The target is PaREP6, from Thermoprotei.

Target sequence: MELLEEWRKADEEARRIRRESADWNFIEKQPELIKTALKLLVETGDLKMISKLFDIPLSELNDLRLKAKILLVLS

Starting nanobody, numbered sequentially along the chain: DVQLQASGGGSVQAGGSLRLSCVASQNISDLNVMGWYRQVPGSQRERVALIYGEIIYYAGSVEGRFTISRDNAKNSIYLQMNNLKPEDSAVYYCRAFVGGDYWGQGTQVTVSS

Backbone model:
């Protein structure tokens, strides 16, 4: 029984949930920087990484995530 | 640790072209976010282009003139810079998120009018 395999399945499921929950109309209306940041957040689920890559304060990015309805799996 | 080696900078007349390369010391994949930043002395580094799989970002000032690409077999990303302008003059840095946040050494680009 492989813990790595279960992690991979959980990661794929979390990504699917983010893709399905996201408000794509909201995302596509954003300026290019924000639009790309949110698209990457949907794919990666890594708020801190996207905050650093795009120089968006973590609290501001989280507010945008909530508006975009991107559901992060918190454990 | 991942080491990133940037190259391809140089001097060019306005309207000219340059191609930057960045080679990573470890295997990279479409699941790694990589990109190019640039810095003029006295300013903060600014984001030029990012790539993650099919998702690509360009700064507005370079869109249509610069193209980022990735060759995972060579552990490399590239920045093709066309129609260069004096305001593109800067030190260019590559960056990668590969289990951590890594920066390459800069390569100087100088565009004269």
């Amino acid at each position: 029984m492989e813990l790595l395999e279960e992690w991979r399945k959980a990661d794929e499921e979390a990504r699917r949930i983010r893709r399905e929950s996201a408000d794509w109309n909201f995302i596509e209306k954003q300026p290019e920087l924000i639009k790309t940041a949110l698209k990457l957040l949907v794919e990666t689920g890594d708020l801190k990484m996207i905050s650093k890559l795009f120089d968006i304060p973590l609290s501001e990015l989280n507010d945008l995530r909530l508006k975009a309805k991107i559901l992060l799996v918190l454990s | 640790d991942v080491q990133l080696q940037a190259s391809g900078g140089g001097s060019v007349q306005a309207g000219g072209s340059l191609r930057l390369s960045c080679v990573a010391s470890q295997n990279i994949s479409d699941l790694n976010v990589m990109g190019w930043y640039r810095q003029v002395p006295g300013s903060q580094r600014e984001r030029v282009a990012l790539i993650y799989g099919e998702i690509i970002y360009y700064a507005g000032s370079v869109e249509g003139r610069f193209t980022i690409s990735r060759d995972n077999a060579k552990n490399s990303i590239y920045l093709q810079m066309n129609n260069l302008k004096p305001e593109d003059s800067a030190v260019y840095y590559c960056r990668a998120f590969v289990g951590g946040d890594y920066w390459g050494q800069g390569t100087q680009v100088t565009v004269s009018s």

All structures and binding outcomes here are computational predictions, and none has been measured.

What does Y52S/R95W do to the nanobody? Its Y52, in CDR2, rests against the target's L40, E43 and T44, while its R95, in CDR3, lies against L53.

Prediction: Affinity decreases sharply, and the model cannot place the binder with confidence. Losing a ring at one site or adding bulk at the other could be responsible.

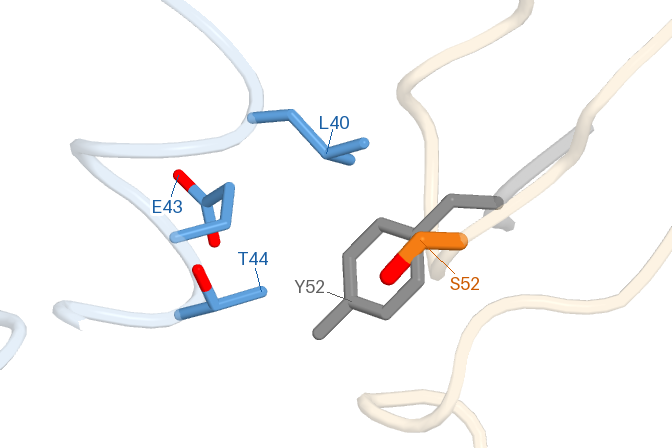
Y52S beside target L40, E43 and T44, with the old side chain gray, the new one orange and the target's residues blue. Here and below, any dashes link polar atoms that lie close in one sampled model; some don't hold up in repeat predictions, and the text doesn't count them.

What happens with D101Y? In CDR3, D101 forms a salt bridge with the target's K52.

Prediction: The swap is expected to hurt badly. Y101 lies against K52 and L53, and the binder's I55 gains contact with E43, but its Y57 leaves F54. The new packing probably cannot replace the charge pair.

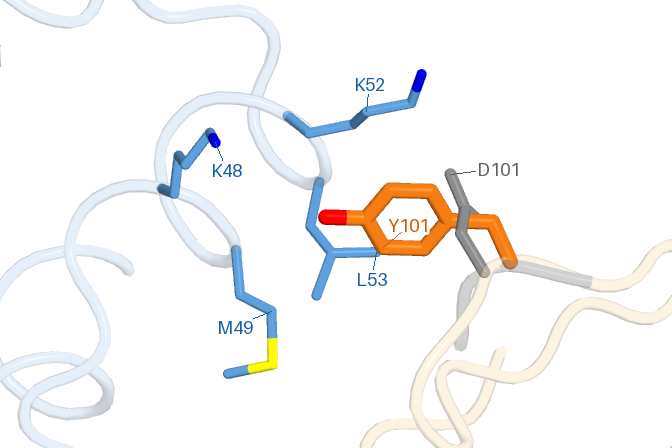
D101Y with target K48, M49, K52 and L53.

How does L50M fare? This CDR2 leucine touches the target's L53 and F54.

Prediction: The modelled effect is positive, and this variant becomes the running best. M50 keeps only F54. The binder's V33 also loses M49, and its Y37 and R47 lose hydrogen bonds to the backbone of L53 and F54, respectively. Methionine's flexibility may ease the fit, but the contacts do not explain the gain.

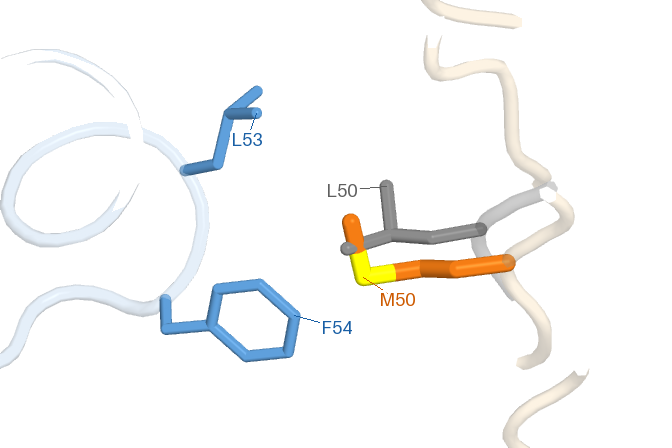
L50M with target L53 and F54.

With M50 in place, what comes of V33M/Y52S/Y57I/F97Y? V33, in CDR1, touches the target's L40 and L53, and Y52 covers L40, E43 and T44. Y57, in CDR2, meets E32, L33 and T36, while F97, in CDR3, sits on M49 and L53.

Prediction: The variant is far less likely to bind, by the model, and has no reliable docked structure. Removing both CDR2 rings may strip away too much packing, though no one swap can be blamed.

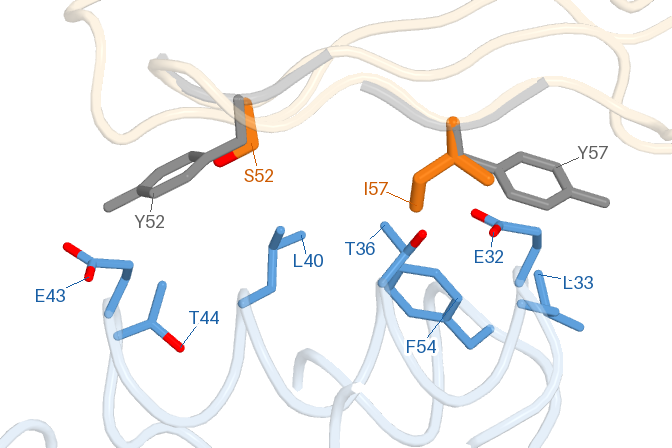
Y57I and Y52S, laid onto the earlier design's pose, with target E32, L33, T36, L40, E43, T44 and F54.

What about Y57G/R95L? The binder's Y57 lies along E32, L33 and T36, and its R95 leans on L53.

Prediction: The pair is predicted to impair binding severely, leaving the binder's position uncertain. Glycine has no side chain to pack with, and leucine lacks arginine's reach and charge. Either could matter.

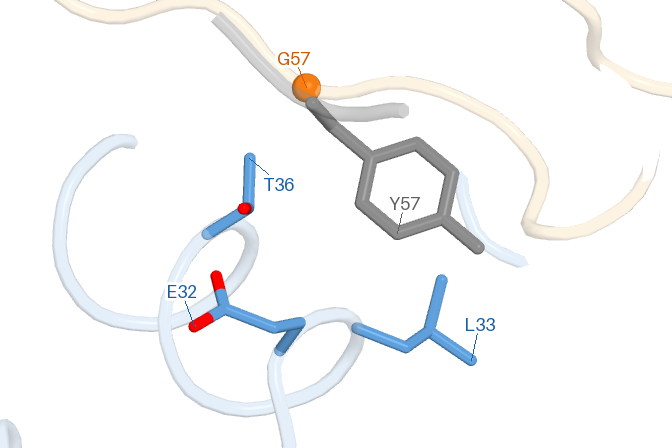
Y57G with target E32, L33 and T36.

How does the lone swap Y52H play out? The tyrosine spans the target's L40, E43 and T44.

Prediction: Computed affinity decreases. H52 touches only L40, which the binder's V33 no longer reaches. The smaller ring seems too short to cover this stretch of helix.

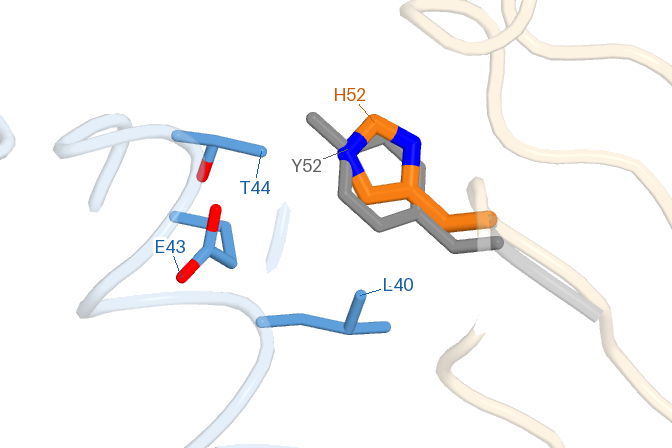
Y52H with target L40, E43 and T44.

What is the effect of Y52R/E54D/F97M/V98I? Y52 meets L40, E43 and T44, and F97 meets M49 and L53. Neither E54 in CDR2 nor V98 in CDR3 has a lasting contact with the target.

Prediction: Together the swaps are expected to help, and all four enter the running best. R52 keeps the tyrosine's contacts and adds a salt bridge with E43, although it sits near the target's similarly charged R15. M97 holds M49 and L53, while D54 and I98 still make no consistent contact. The binder's M50 gains L53, and its V33 loses L40. The salt bridge is a plausible contributor, but its share cannot be separated from the rest.

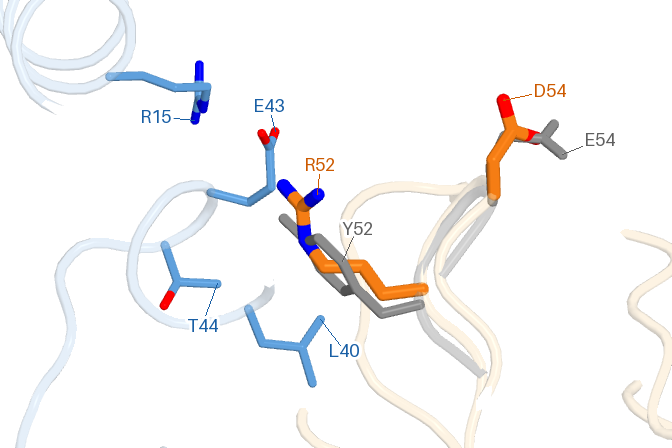
Y52R and E54D with target R15, L40, E43 and T44.

Does G53S make a difference? The binder's G53, in CDR2, has no regular partner on the target.

Prediction: Modelled affinity is essentially unchanged, so the running best keeps its glycine. Serine finds no partner either, which suggests that the loop has room for a small side chain but gains nothing from it.

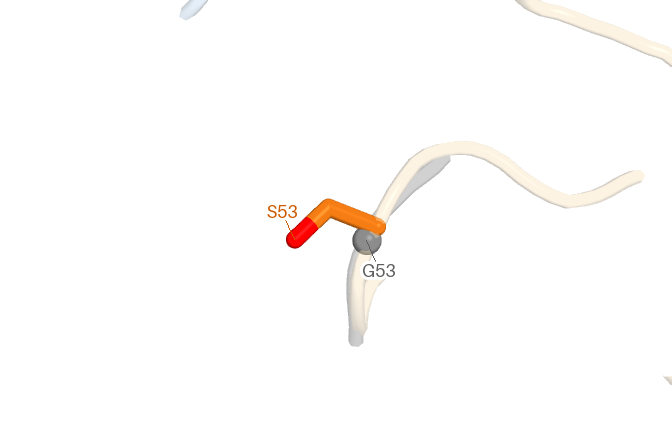
G53S, with no target residue close enough to be drawn.

What follows from Y57S? This tyrosine still lies against the target's E32, L33 and T36.

Prediction: The computed effect is strongly negative. S57 reaches only T36. The framework residue R47 also loses its contact with L33, its hydrogen bond to the L53 backbone and its salt bridge with D55. The ring may therefore both cover the helix and hold the binder where R47 can engage.

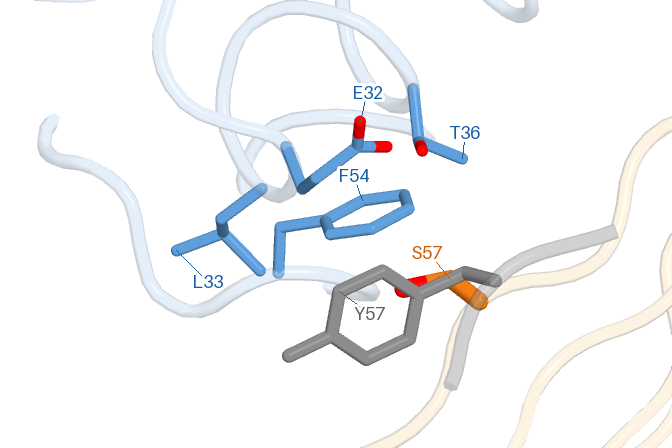
Y57S with target E32, L33, T36 and F54.

Where does M50L/M97V lead? M50, which returns to its starting leucine, touches the target's L53 and F54, and M97 touches M49 and L53.

Prediction: Modelled affinity increases, making this the running best. L50 contacts F54, and V97 retains both M49 and L53. The binder's Y57 trades E32 for F54, while R47 loses L33 and R52 loses T44. Compact valine may suit this hydrophobic patch, though the swaps are not tested separately. Methionine at position 50 is evidently not needed for a good prediction in this setting.

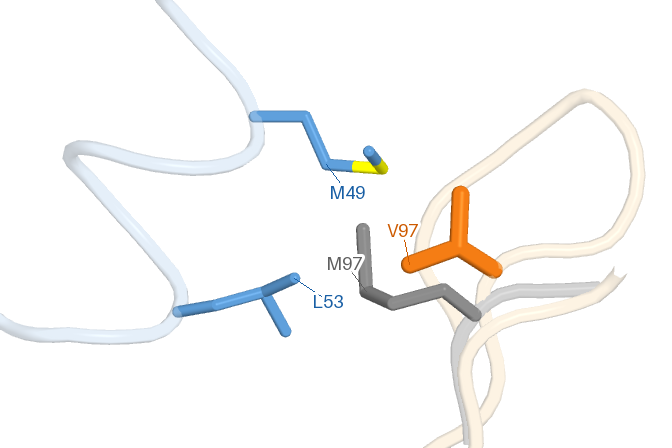
M97V with target M49 and L53.

How does R95K compare? The binder's arginine rests on L53, and lysine carries the same charge.

Prediction: By the model, binding becomes much less likely. K95 only grazes L53, and the binder's Y37 loses its hydrogen bond to that residue's backbone, although R52 regains T44. Arginine's length and broad, flat tip probably matter here beyond its charge.

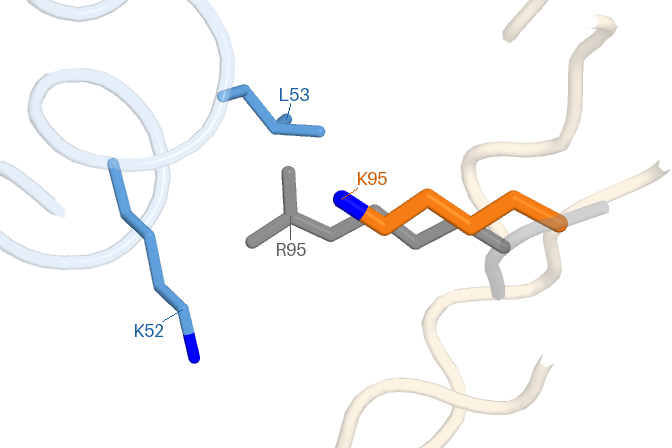
R95K with target K52 and L53.

What does I55Q bring? In CDR2, I55 nestles against the target's K39, L40 and E43.

Prediction: The swap is expected to hurt greatly, and no dependable binding arrangement emerges. Despite the charged neighbours, this site probably calls for a nonpolar group to lie against L40 and the carbon stems of K39 and E43.

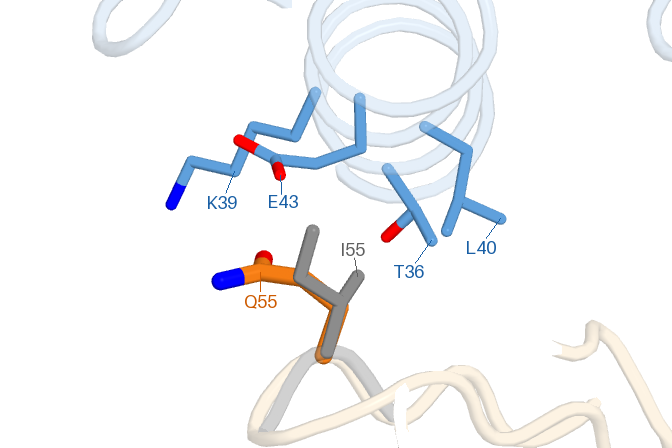
I55Q with target T36, K39, L40 and E43.

What happens with Y57R? In the running best, Y57 touches the target's L33, T36 and F54.

Prediction: Computed affinity falls steeply, and the model is unsure where the binder sits. Arginine is long, but a flexible, charged side chain is likely a poor substitute for a ring on this largely hydrophobic surface.

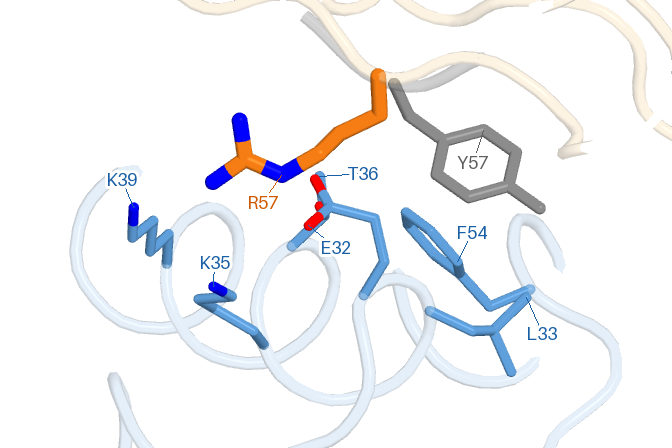
Y57R, laid onto the earlier design's pose, with target E32, L33, K35, T36, K39 and F54.

How does N32Y/R52F/I55L/I56T turn out? N32, in CDR1, makes no sustained contact. R52 lies on L40 and E43, forming a salt bridge with the latter near R15. I55 meets K39, L40 and E43, and its CDR2 neighbour I56 just brushes T36.

Prediction: The combination is predicted to impair binding greatly. F52 covers L40, E43 and T44 but cannot form the salt bridge, and L55 loses E43. Y32 stays clear of the target, and T56 still only skims T36. The binder's V33 gains M49, while Y57 loses F54. A weaker hold on E43 is one possible cause among these changes.

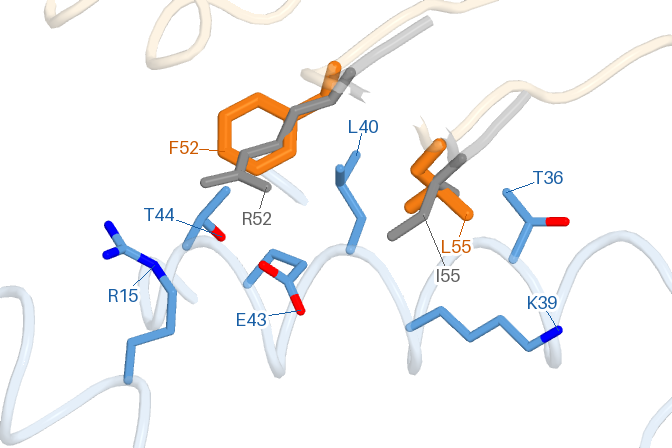
R52F and I55L with target R15, T36, K39, L40, E43 and T44.

What is the result of V33I/R52Q/I55L/V97A? V33 touches the target's L53, and V97 touches M49 and L53. R52 lies on L40 and pairs with E43, while I55 meets K39, L40 and E43.

Prediction: The variant is much less likely to bind, by the model, which settles on no trustworthy complex. Glutamine gives up the charge opposite E43 and alanine offers less hydrophobic surface, but the individual effects are unknown.

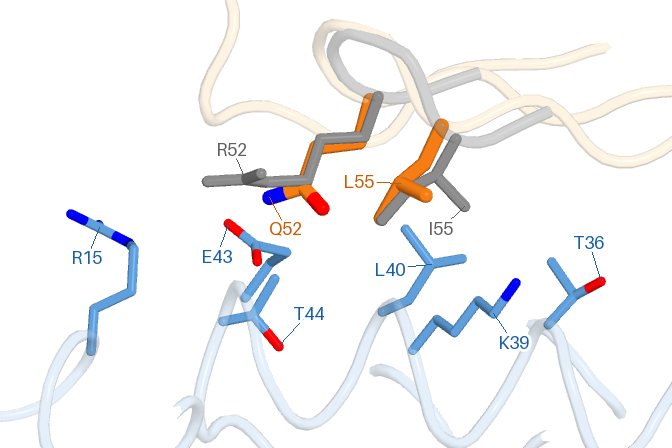
R52Q and I55L with target R15, T36, K39, L40, E43 and T44.

What does Y57K do? The binder's tyrosine sits against L33, T36 and F54.

Prediction: The modelled effect is heavily negative, with no convincing placement on the target. Like arginine, lysine puts a charge where a broad ring used to lie, and it probably cannot provide the same packing.

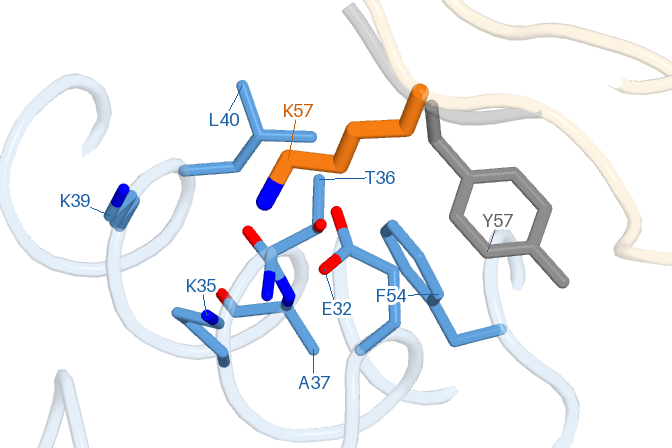
Y57K, laid onto the earlier design's pose, with target E32, K35, T36, A37, K39, L40 and F54.

The best design overall is the one reached with M50L/M97V. It differs from the start by Y52R/E54D/F97V/V98I, has a confidently modelled interface, and is predicted to bind far better.

Final sequence: DVQLQASGGGSVQAGGSLRLSCVASQNISDLNVMGWYRQVPGSQRERVALIRGDIIYYAGSVEGRFTISRDNAKNSIYLQMNNLKPEDSAVYYCRAVIGGDYWGQGTQVTVSS

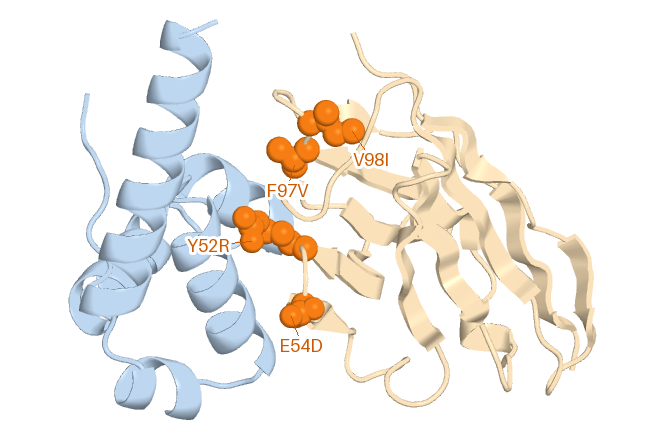
The final complex, with the target pale blue, the binder pale orange and the side chains that differ from the start as orange spheres.

The predictions favor a binder that covers the hydrophobic faces of PaREP6's helices and anchors their edges with polar contacts. Around the target's M49, L53 and F54, that means nonpolar side chains at binder positions 33, 50 and 97, ending here as valine, leucine and valine. Arginine is preferred to lysine at position 95, against L53. In the framework, Y37 and R47 hydrogen-bond to the target's backbone at this patch, and R47 pairs with D55 in a target loop.

In CDR2, the predictions favor tyrosine at position 57 against L33, T36 and F54, and isoleucine at 55 against K39, L40 and E43. Position 52 appears to need enough reach to span L40 and E43. Arginine provides this along with a salt bridge, though it was only tried alongside other swaps.

The changes to avoid are small or positively charged side chains at binder position 57, glutamine at 55 and histidine at 52. Tyrosine at 101 is also disfavored, even though the D101 salt bridge with K52 is not among the final design's contacts.